# Fitting a minibinder to LIM and SH3 domain protein 1

The surface this binder covers is mostly one face of a helix near the end of a fragment of LIM and SH3 domain protein 1. Small polar side chains and a leucine sit there among several arginines, with a short strand alongside. The binder has 89 residues and meets this surface mainly through its second and third helices.

Target: MNPNCARCGKIVYPTEKVNCLDKFWHKACFHCETCKMTLNMKNYKGYEKKPYCNACATRRSLRRTRAKVSA

Starting binder: PEEEEGEEDPEAVRRLADVLGGPENLQNMVNVFVDVAIDLGLNFREATNDVFRDLNLPAEHKRAFLVKVRRRARVVRKARGLHHQQQQQ

Predicted starting complex, target first:
């Protein structure tokens, strides 16, 4: 009936449910993988199926650009 | 010969902020972009293209973003004392 949180594995009740990246999360568990900033449906970016804030997603992208230039 | 280096279009900035989840999120992204791109010596236009591709952002917002990051970069370079070669990036 109720889904399990993709981060902590515990049941997510409707009042705290976030549905992003084809998964369900507690509001507190839906945070940036890098800086742990709390995210919501309006400010997250999905990168490699994980949630990031815009800033950390940007940093990851720029580091990939550097790798291409260095190669 | 005044360059069209950064006249902000308030409507375009608002639309970009909406796509990014609000003006605070836009500003955070701009700050990180500039700091990292300067540190790594990246071309701002190419880096913007890559970031928008990687984050799956609509290309129509690139110009507004590029204006903001170029304006921010001028401030950051002055604060860091990086005045040797001011370039249009």
């Amino acid at each position: 009936m109720n889904p399990n949180c993709a981060r902590c594995g515990k049941i997510v009740y409707p009042t705290e449910k976030v549905n992003c990246l084809d998964k369900f999360w507690h509001k507190a568990c839906f945070h940036c993988e890098t800086c742990k900033m709390t995210l919501n449906m309006k400010n997250y970016k999905g990168y490699e199926k994980k949630p990031y804030c815009n800033a950390c997603a940007t940093r990851r992208s720029l580091r990939r650009t550097r790798a291409k230039v260095s190669a | 010969p005044e360059e069209e280096e950064g006249e902000e279009d308030p409507e375009a900035v608002r639309r970009l902020a909406d796509v990014l989840g609000g003006p605070e999120n836009l500003q955070n992204m701009v700050n990180v972009f500039v700091d990292v791109a300067i540190d790594l010596g990246l071309n701002f236009r190419e880096a913007t293209n890559d970031v928008f591709r990687d984050l799956n952002l609509p290309a129509e917002h690139k110009r507004a973003f590029l204006v903001k990051v170029r304006r921010r970069a001028r401030v950051v370079r002055k604060a860091r004392g990086l005045h040797h070669q001011q370039q249009q990036q």

Every structure and binding outcome here is a computer prediction, and none comes from an assay. Each variant is compared with the parent sequence, the best design up to that point. Swaps are always in the binder, and target residues are identified as such.

## Asp50→Tyr and Leu55→Asn

Q: In helix 3, Asp50 hydrogen-bonds to the target's Thr65, and Leu55 rests against its Lys45 and Ala57. What would you expect from Asp50→Tyr with Leu55→Asn?

A: Expect stronger binding, probably, and this becomes the parent sequence. Tyr50 lies against the target's Ser61 and Thr65, while Asn55 still touches target Lys45 and adds a hydrogen bond to Ser61. An amide plausibly suits that hydroxyl better than leucine does, though either swap could be responsible.

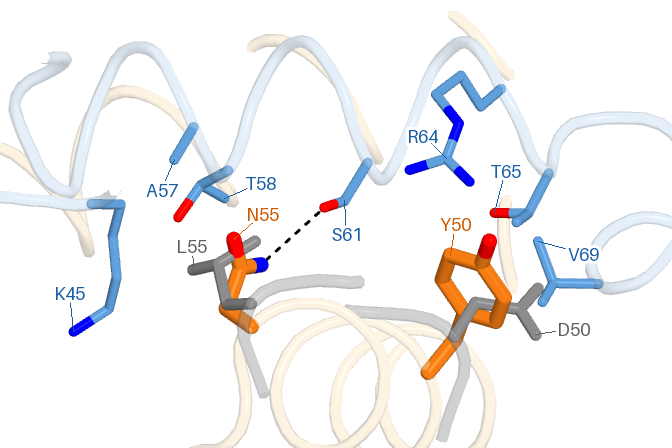
Asp50→Tyr and Leu55→Asn near target Lys45, Ser61 and Thr65, with old side chains gray, new ones orange and target residues blue. Each close-up shows one of several predicted models, with close polar atoms joined by dashes; the text goes by what most predictions agree on, which may be fewer bonds.

## Pro1→Ser and Val32→Ala

Q: Pro1 has no lasting contact with the target, while Val32 in helix 2 meets the target's Ala55 and Arg59. Is Pro1→Ser with Val32→Ala an improvement?

A: Yes, a predicted improvement, and both swaps carry forward. Ser1 stays out of the interface, Ala32 touches target Ala55, and the binder's Val36 now reaches target Arg59 and Arg63. A smaller side chain may let helix 2 settle closer, although the swaps are not tested separately.

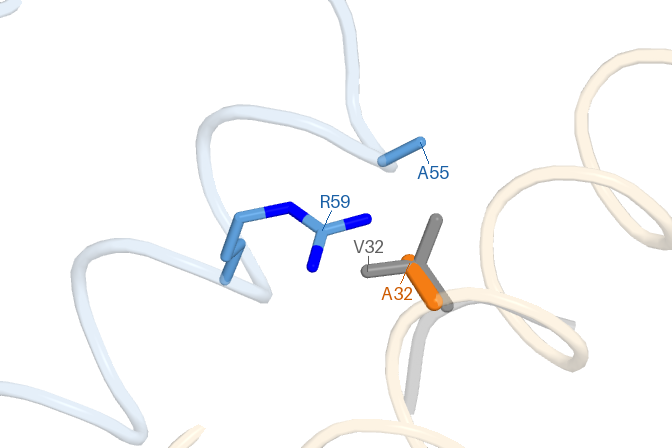
Val32→Ala beside target Ala55 and Arg59.

## Phe33→Ser and Asn55→Val

Q: Phe33 in helix 2 covers the target's Thr58 and Leu62, and Asn55 engages its Lys45 and Ser61. What do Phe33→Ser and Asn55→Val do to the complex?

A: They weaken it greatly in the prediction. The binder sits differently, and neither new residue holds on to the target. Losing both a large hydrophobic ring and a hydrogen-bonding amide is the likely cause.

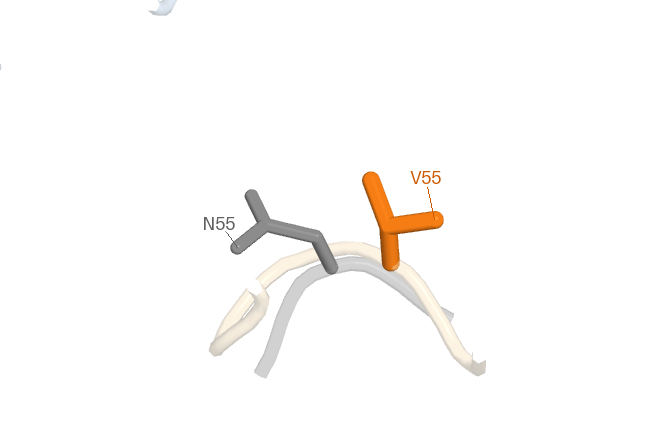
Asn55→Val, with the parent binder superimposed on the variant's pose and no target residue near enough to draw.

## Glu46→Gln

Q: Glu46 in helix 3 makes no persistent target contact. Is the Glu46→Gln variant worse at binding than the parent sequence?

A: No, it is predicted to be about equivalent, and the parent sequence stays. Gln46 also leaves the target alone, so this charge seems to matter little.

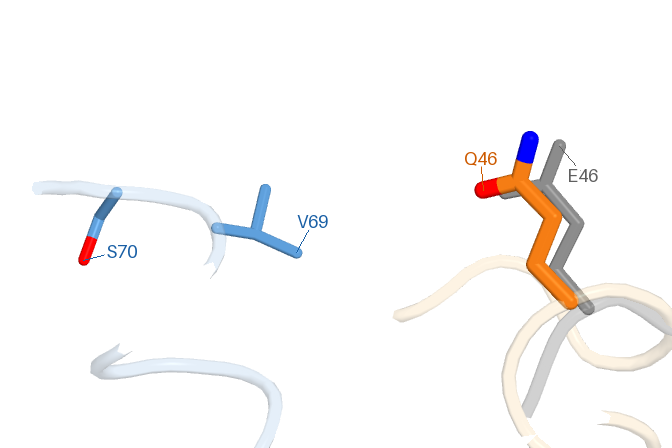
Glu46→Gln with target Val69 and Ser70.

## Met29→Ser and Glu46→Tyr

Q: Met29 in helix 2 leans on the target's Asn54, while Glu46 lies outside the interface. Weaker or stronger: the binder with Met29→Ser and Glu46→Tyr?

A: Much weaker, by prediction. Ser29 only grazes the target's Asn54 and Ala55. The binder's Leu20 loses its backbone hydrogen bond to target Asn54, and its Asp54 lets go of target Ser61. Since Tyr46 makes no lasting contact, suspicion falls on the loss of methionine's long side chain, without proof.

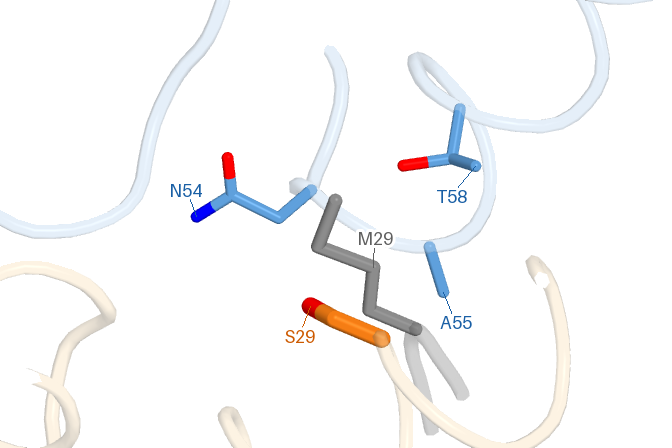
Met29→Ser near target Asn54, Ala55 and Thr58.

## Ala32→Tyr and Asp54→Glu

Q: Ala32 touches the target's Ala55, and the binder's Asp54, in helix 3, hydrogen-bonds to target Ser61. What would you expect from Ala32→Tyr with Asp54→Glu?

A: Expect far weaker binding, likely. The model cannot place the binder reliably, so there are no new contacts to read. Tyrosine may crowd a tight spot, and glutamate may carry its charge too far out.

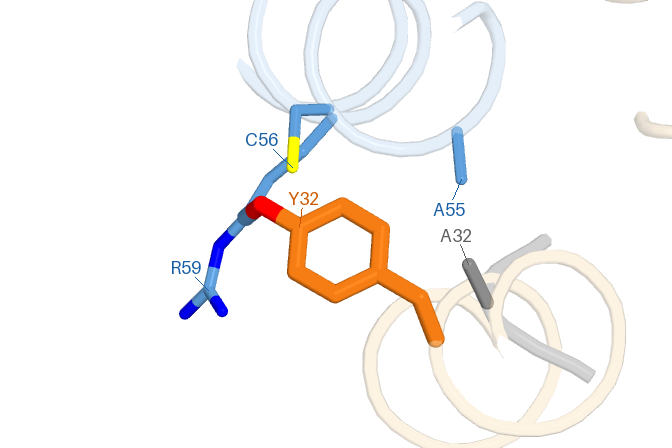
Ala32→Tyr with target Ala55, Cys56 and Arg59.

## Asn28→Ile and Ala32→Leu

Q: Asn28 in helix 2 brushes the target's Met37 and Ala55, and Ala32 sits against that same alanine. Does Asn28→Ile with Ala32→Leu improve binding?

A: No, it is a large predicted regression, with no dependable binding arrangement. Both variants that enlarge Ala32 fare badly, which suggests limited room, but each carries a second swap.

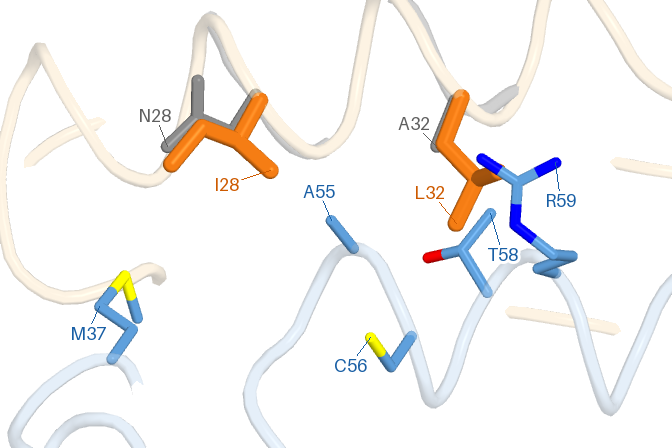
Asn28→Ile and Ala32→Leu overlaid on the parent's pose, near target Met37, Ala55 and Arg59.

## Leu20→Ala and Asn28→His

Q: Leu20 in helix 1 hydrogen-bonds through its backbone to the target's Asn54, and Asn28 skims target Met37 and Ala55. What do Leu20→Ala and Asn28→His do to the complex?

A: They weaken it, the model says. Ala20 keeps the backbone bond and His28 makes the same glancing contacts, so the interface offers no clear explanation. Leucine may help support the binder's own fold.

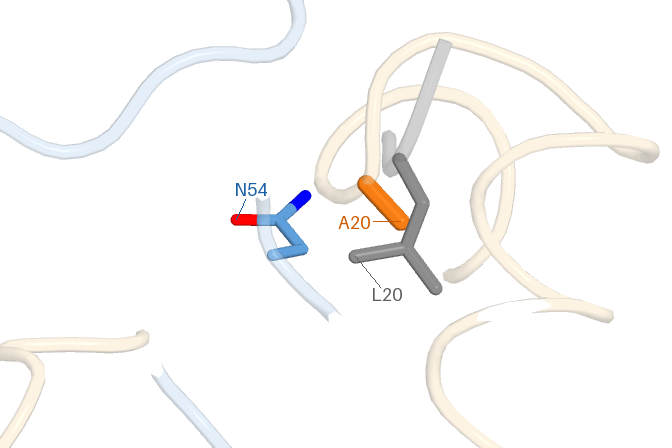
Leu20→Ala next to target Asn54.

## Leu20→Tyr and Asp54→Tyr

Q: Leu20's backbone bonds to the target's Asn54, and the binder's Asp54 bonds to target Ser61. Is the variant with Leu20→Tyr and Asp54→Tyr worse than the parent sequence?

A: Yes, it is predicted to be far worse, and its placement on the target is uncertain. Either ring could be too bulky, and Tyr54 also removes a negative charge beside an arginine-rich helix.

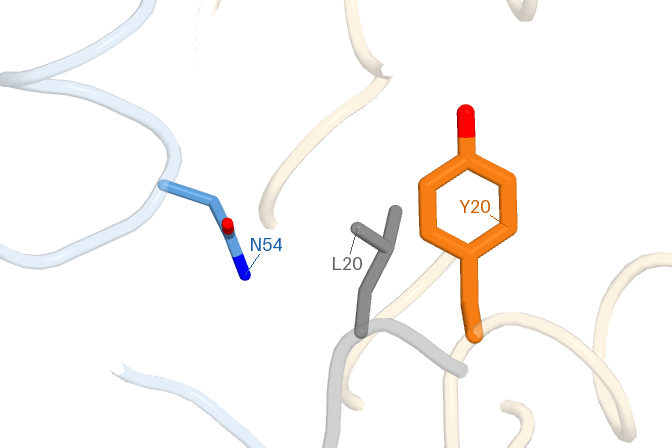
Leu20→Tyr overlaid on the parent's pose, with target Asn54.

## Asn28→Asp

Q: Asn28 has only fleeting contact with the target's Met37 and Ala55. Weaker or stronger: the binder with Asn28→Asp?

A: Stronger, in the prediction, and Asp28 joins the parent sequence. Its own contacts remain faint, but the binder's Asn25 gains a hydrogen bond to Asn43 in a target loop. The benefit appears indirect, perhaps from a small shift in helix 2 or attraction to the positively charged target.

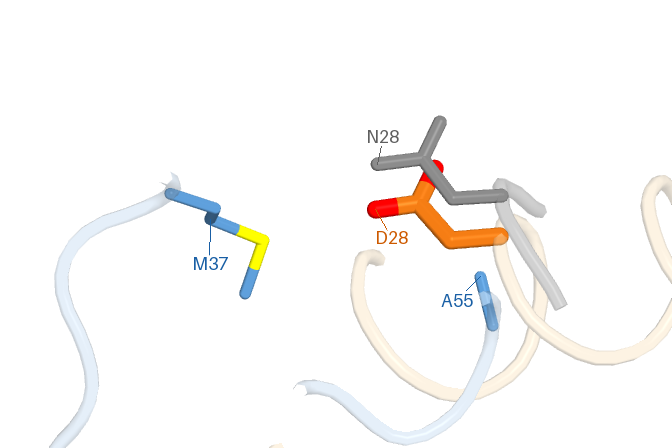
Asn28→Asp near target Met37 and Ala55.

## Leu40→Phe

Q: Leu40 in helix 2 lies along the target's Arg63 and Arg66. What would you expect from Leu40→Phe?

A: Expect roughly unchanged binding, so Leu40 stays. Phe40 meets both arginines, whose long carbon stems can presumably accommodate either side chain. The binder's Gly21 gains a backbone hydrogen bond to target Lys42, while its Val36 loses touch with target Arg63.

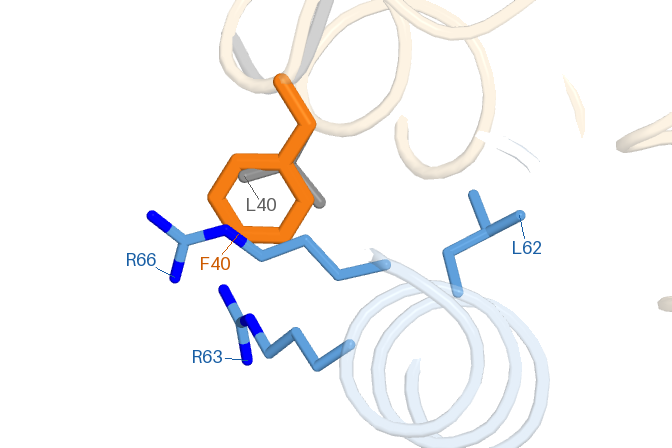
Leu40→Phe among target Leu62, Arg63 and Arg66.

## Leu20→Phe

Q: Leu20 reaches the target's Asn54 through a backbone hydrogen bond. Does Leu20→Phe represent an improvement?

A: No, the model predicts a severe regression and finds no convincing docking position. This lone swap shows that the side chain matters even though the bond comes from the backbone. A ring may disturb the packing that positions helix 1.

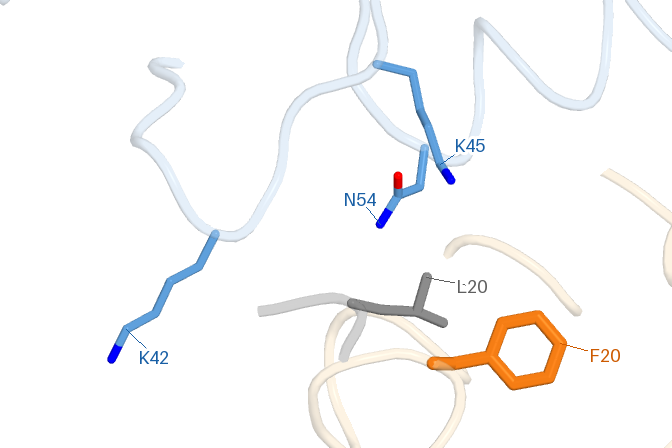
Leu20→Phe with target Lys42, Lys45 and Asn54.

## Asp18→Phe and Asn55→Phe

Q: Asp18 in helix 1 has no regular target partner, while Asn55 touches the target's Lys45 and bonds to its Ser61. What do Asp18→Phe and Asn55→Phe do to the complex?

A: They sharply weaken the modelled complex. Phe18 stays unengaged, and Phe55 meets target Lys45, Ala57 and Thr58 but cannot supply the hydrogen bond. The binder's Met29 and Ala32 now touch target Thr58, while its Leu20 and Met29 release target Asn54 and its Asn25 loses the bond to target Asn43. The new packing seems to come at the cost of polar anchors.

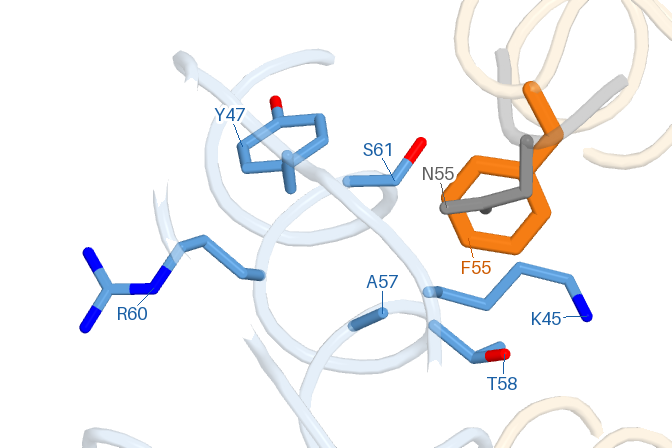
Asn55→Phe among target Lys45, Ala57, Thr58 and Ser61.

## Asp54→Gln

Q: The binder's Asp54 hydrogen-bonds to the target's Ser61 and forms a salt bridge with its Arg64. Is Asp54→Gln worse than the parent sequence?

A: Yes, far worse by prediction, with no trustworthy fit to the target. Glutamine is both longer and uncharged. Together with the glutamate and tyrosine variants, this suggests that the site needs a short acidic side chain.

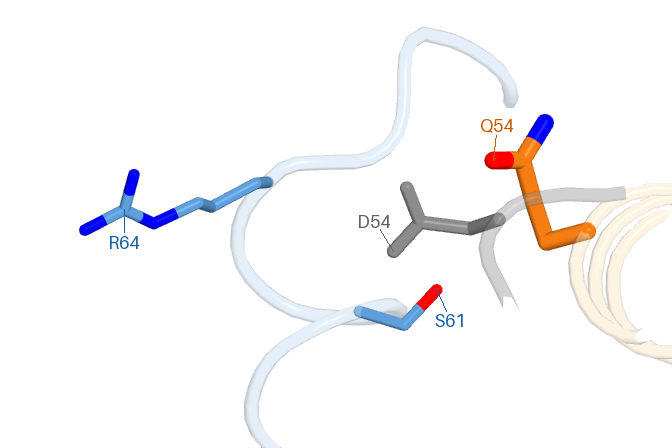
Asp54→Gln beside target Ser61 and Arg64.

## Phe33→Leu

Q: Phe33 rests on the target's Thr58 and Leu62. Weaker or stronger: the binder with Phe33→Leu?

A: Much weaker, as computed, and the model settles on no reliable complex. Leucine is still hydrophobic, so the size and flat shape of the ring probably matter. That reading also fits the earlier serine variant.

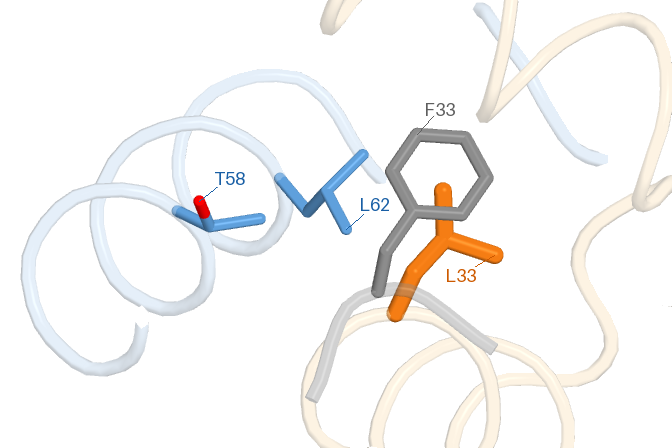
Phe33→Leu with target Thr58 and Leu62.

## Val51→Ser and Arg53→Glu

Q: In helix 3, Val51 nestles against the target's Thr58 and Leu62, while Arg53 has no stable target contact. What would you expect from Val51→Ser with Arg53→Glu?

A: Expect much weaker binding, likely. Ser51 hardly reaches target Ser61 and Leu62, and Glu53 finds no partner. Hydrogen bonds from the binder's Asn25 to target Asn43 and from its Asp54 to target Ser61 disappear. A polar residue in the hydrophobic center is the likelier cause, though the charge reversal could contribute.

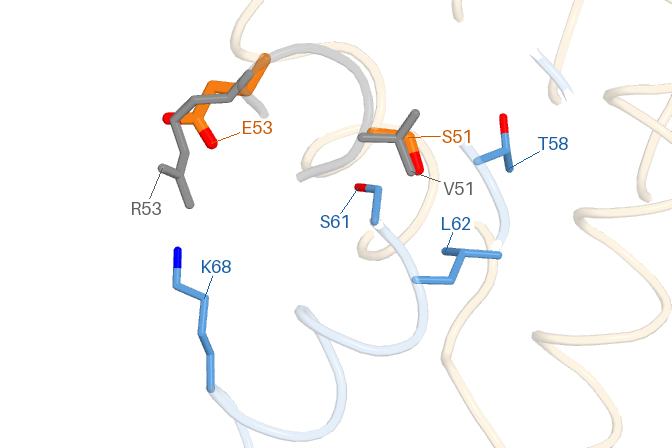
Val51→Ser and Arg53→Glu with target Thr58, Ser61, Leu62 and Lys68.

## Asp18→Lys and Leu20→Ala

Q: Asp18 sits outside the interface, and Leu20's backbone bonds to the target's Asn54. Is Asp18→Lys with Leu20→Ala an improvement?

A: No, a large regression is predicted. Lys18 has no lasting target contact and Ala20 keeps the backbone bond, but the binder's Asn25 loses its bond to target Asn43. The smaller side chain may loosen helix 1, and added positive charge may suit this basic target poorly.

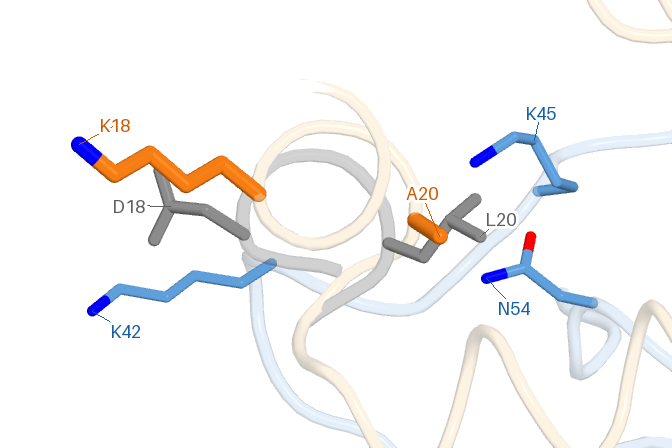
Asp18→Lys and Leu20→Ala with target Lys42, Lys45 and Asn54.

## Tyr50→Glu

Q: Tyr50 lies across the target's Ser61 and Thr65. What does Tyr50→Glu do to the strength of the complex?

A: Nothing notable in the prediction, so Tyr50 is retained. Glu50 still touches target Thr65 but no longer Ser61. The ring looks dispensable, which hints that Asn55 mattered more in the first variant.

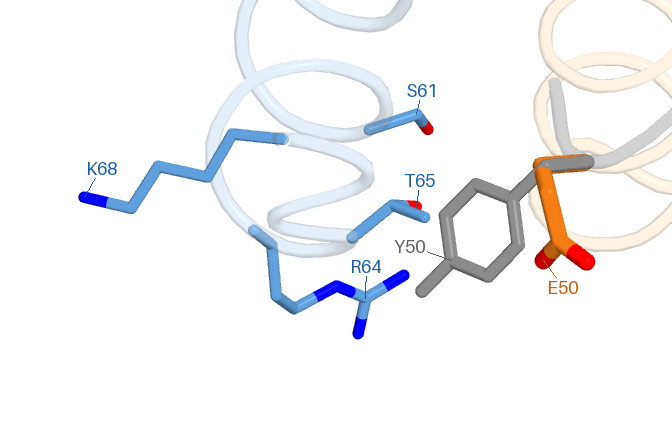
Tyr50→Glu near target Ser61, Arg64, Thr65 and Lys68.

## The resulting binder

The best design is the Asn28→Asp variant, which also carries Pro1→Ser, Val32→Ala, Asp50→Tyr and Leu55→Asn. It is predicted to bind far better than the starting binder, and its interface is modelled with confidence.

Final binder: SEEEEGEEDPEAVRRLADVLGGPENLQDMVNAFVDVAIDLGLNFREATNYVFRDNNLPAEHKRAFLVKVRRRARVVRKARGLHHQQQQQ

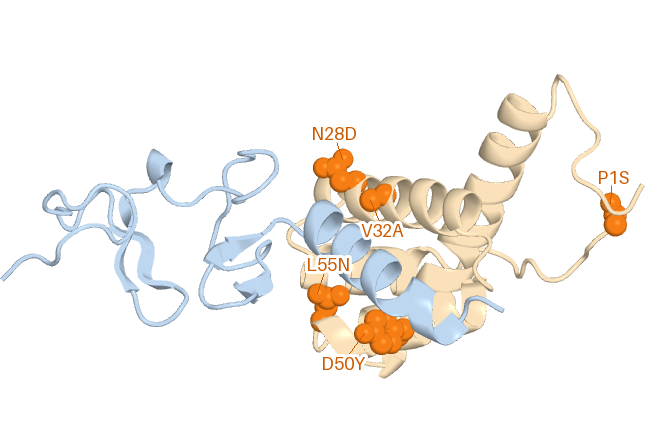
The whole final complex, with the target pale blue, the binder pale orange and side chains that differ from the start as orange spheres.

## What this target wants

The predictions favor a hydrophobic center over the target's Thr58 and Leu62, built from the binder's Phe33 ring and Val51. Beside it, they favor a long Met29 against target Asn54 and a small Ala32 against target Ala55. The evidence for binder positions 29, 32 and 51 comes from paired swaps and is less certain. The binder's Val36 and Leu40 extend the nonpolar cover along the target's arginines.

Around that center, short polar side chains do best. The binder's Asp54 pairs with target Ser61 and Arg64, its Asn55 also bonds to Ser61, and its Asn25 bonds to target Asn43, apparently helped by Asp28. Leucine is preferred at binder position 20, where the backbone meets target Asn54.

The binder tolerates Phe40, Gln46 and Glu50 without predicted gain. The predictions argue against replacing its Phe33, Asp54 or Leu20 and, more tentatively, against enlarging Ala32, putting serine at 29 or 51, or making position 55 hydrophobic.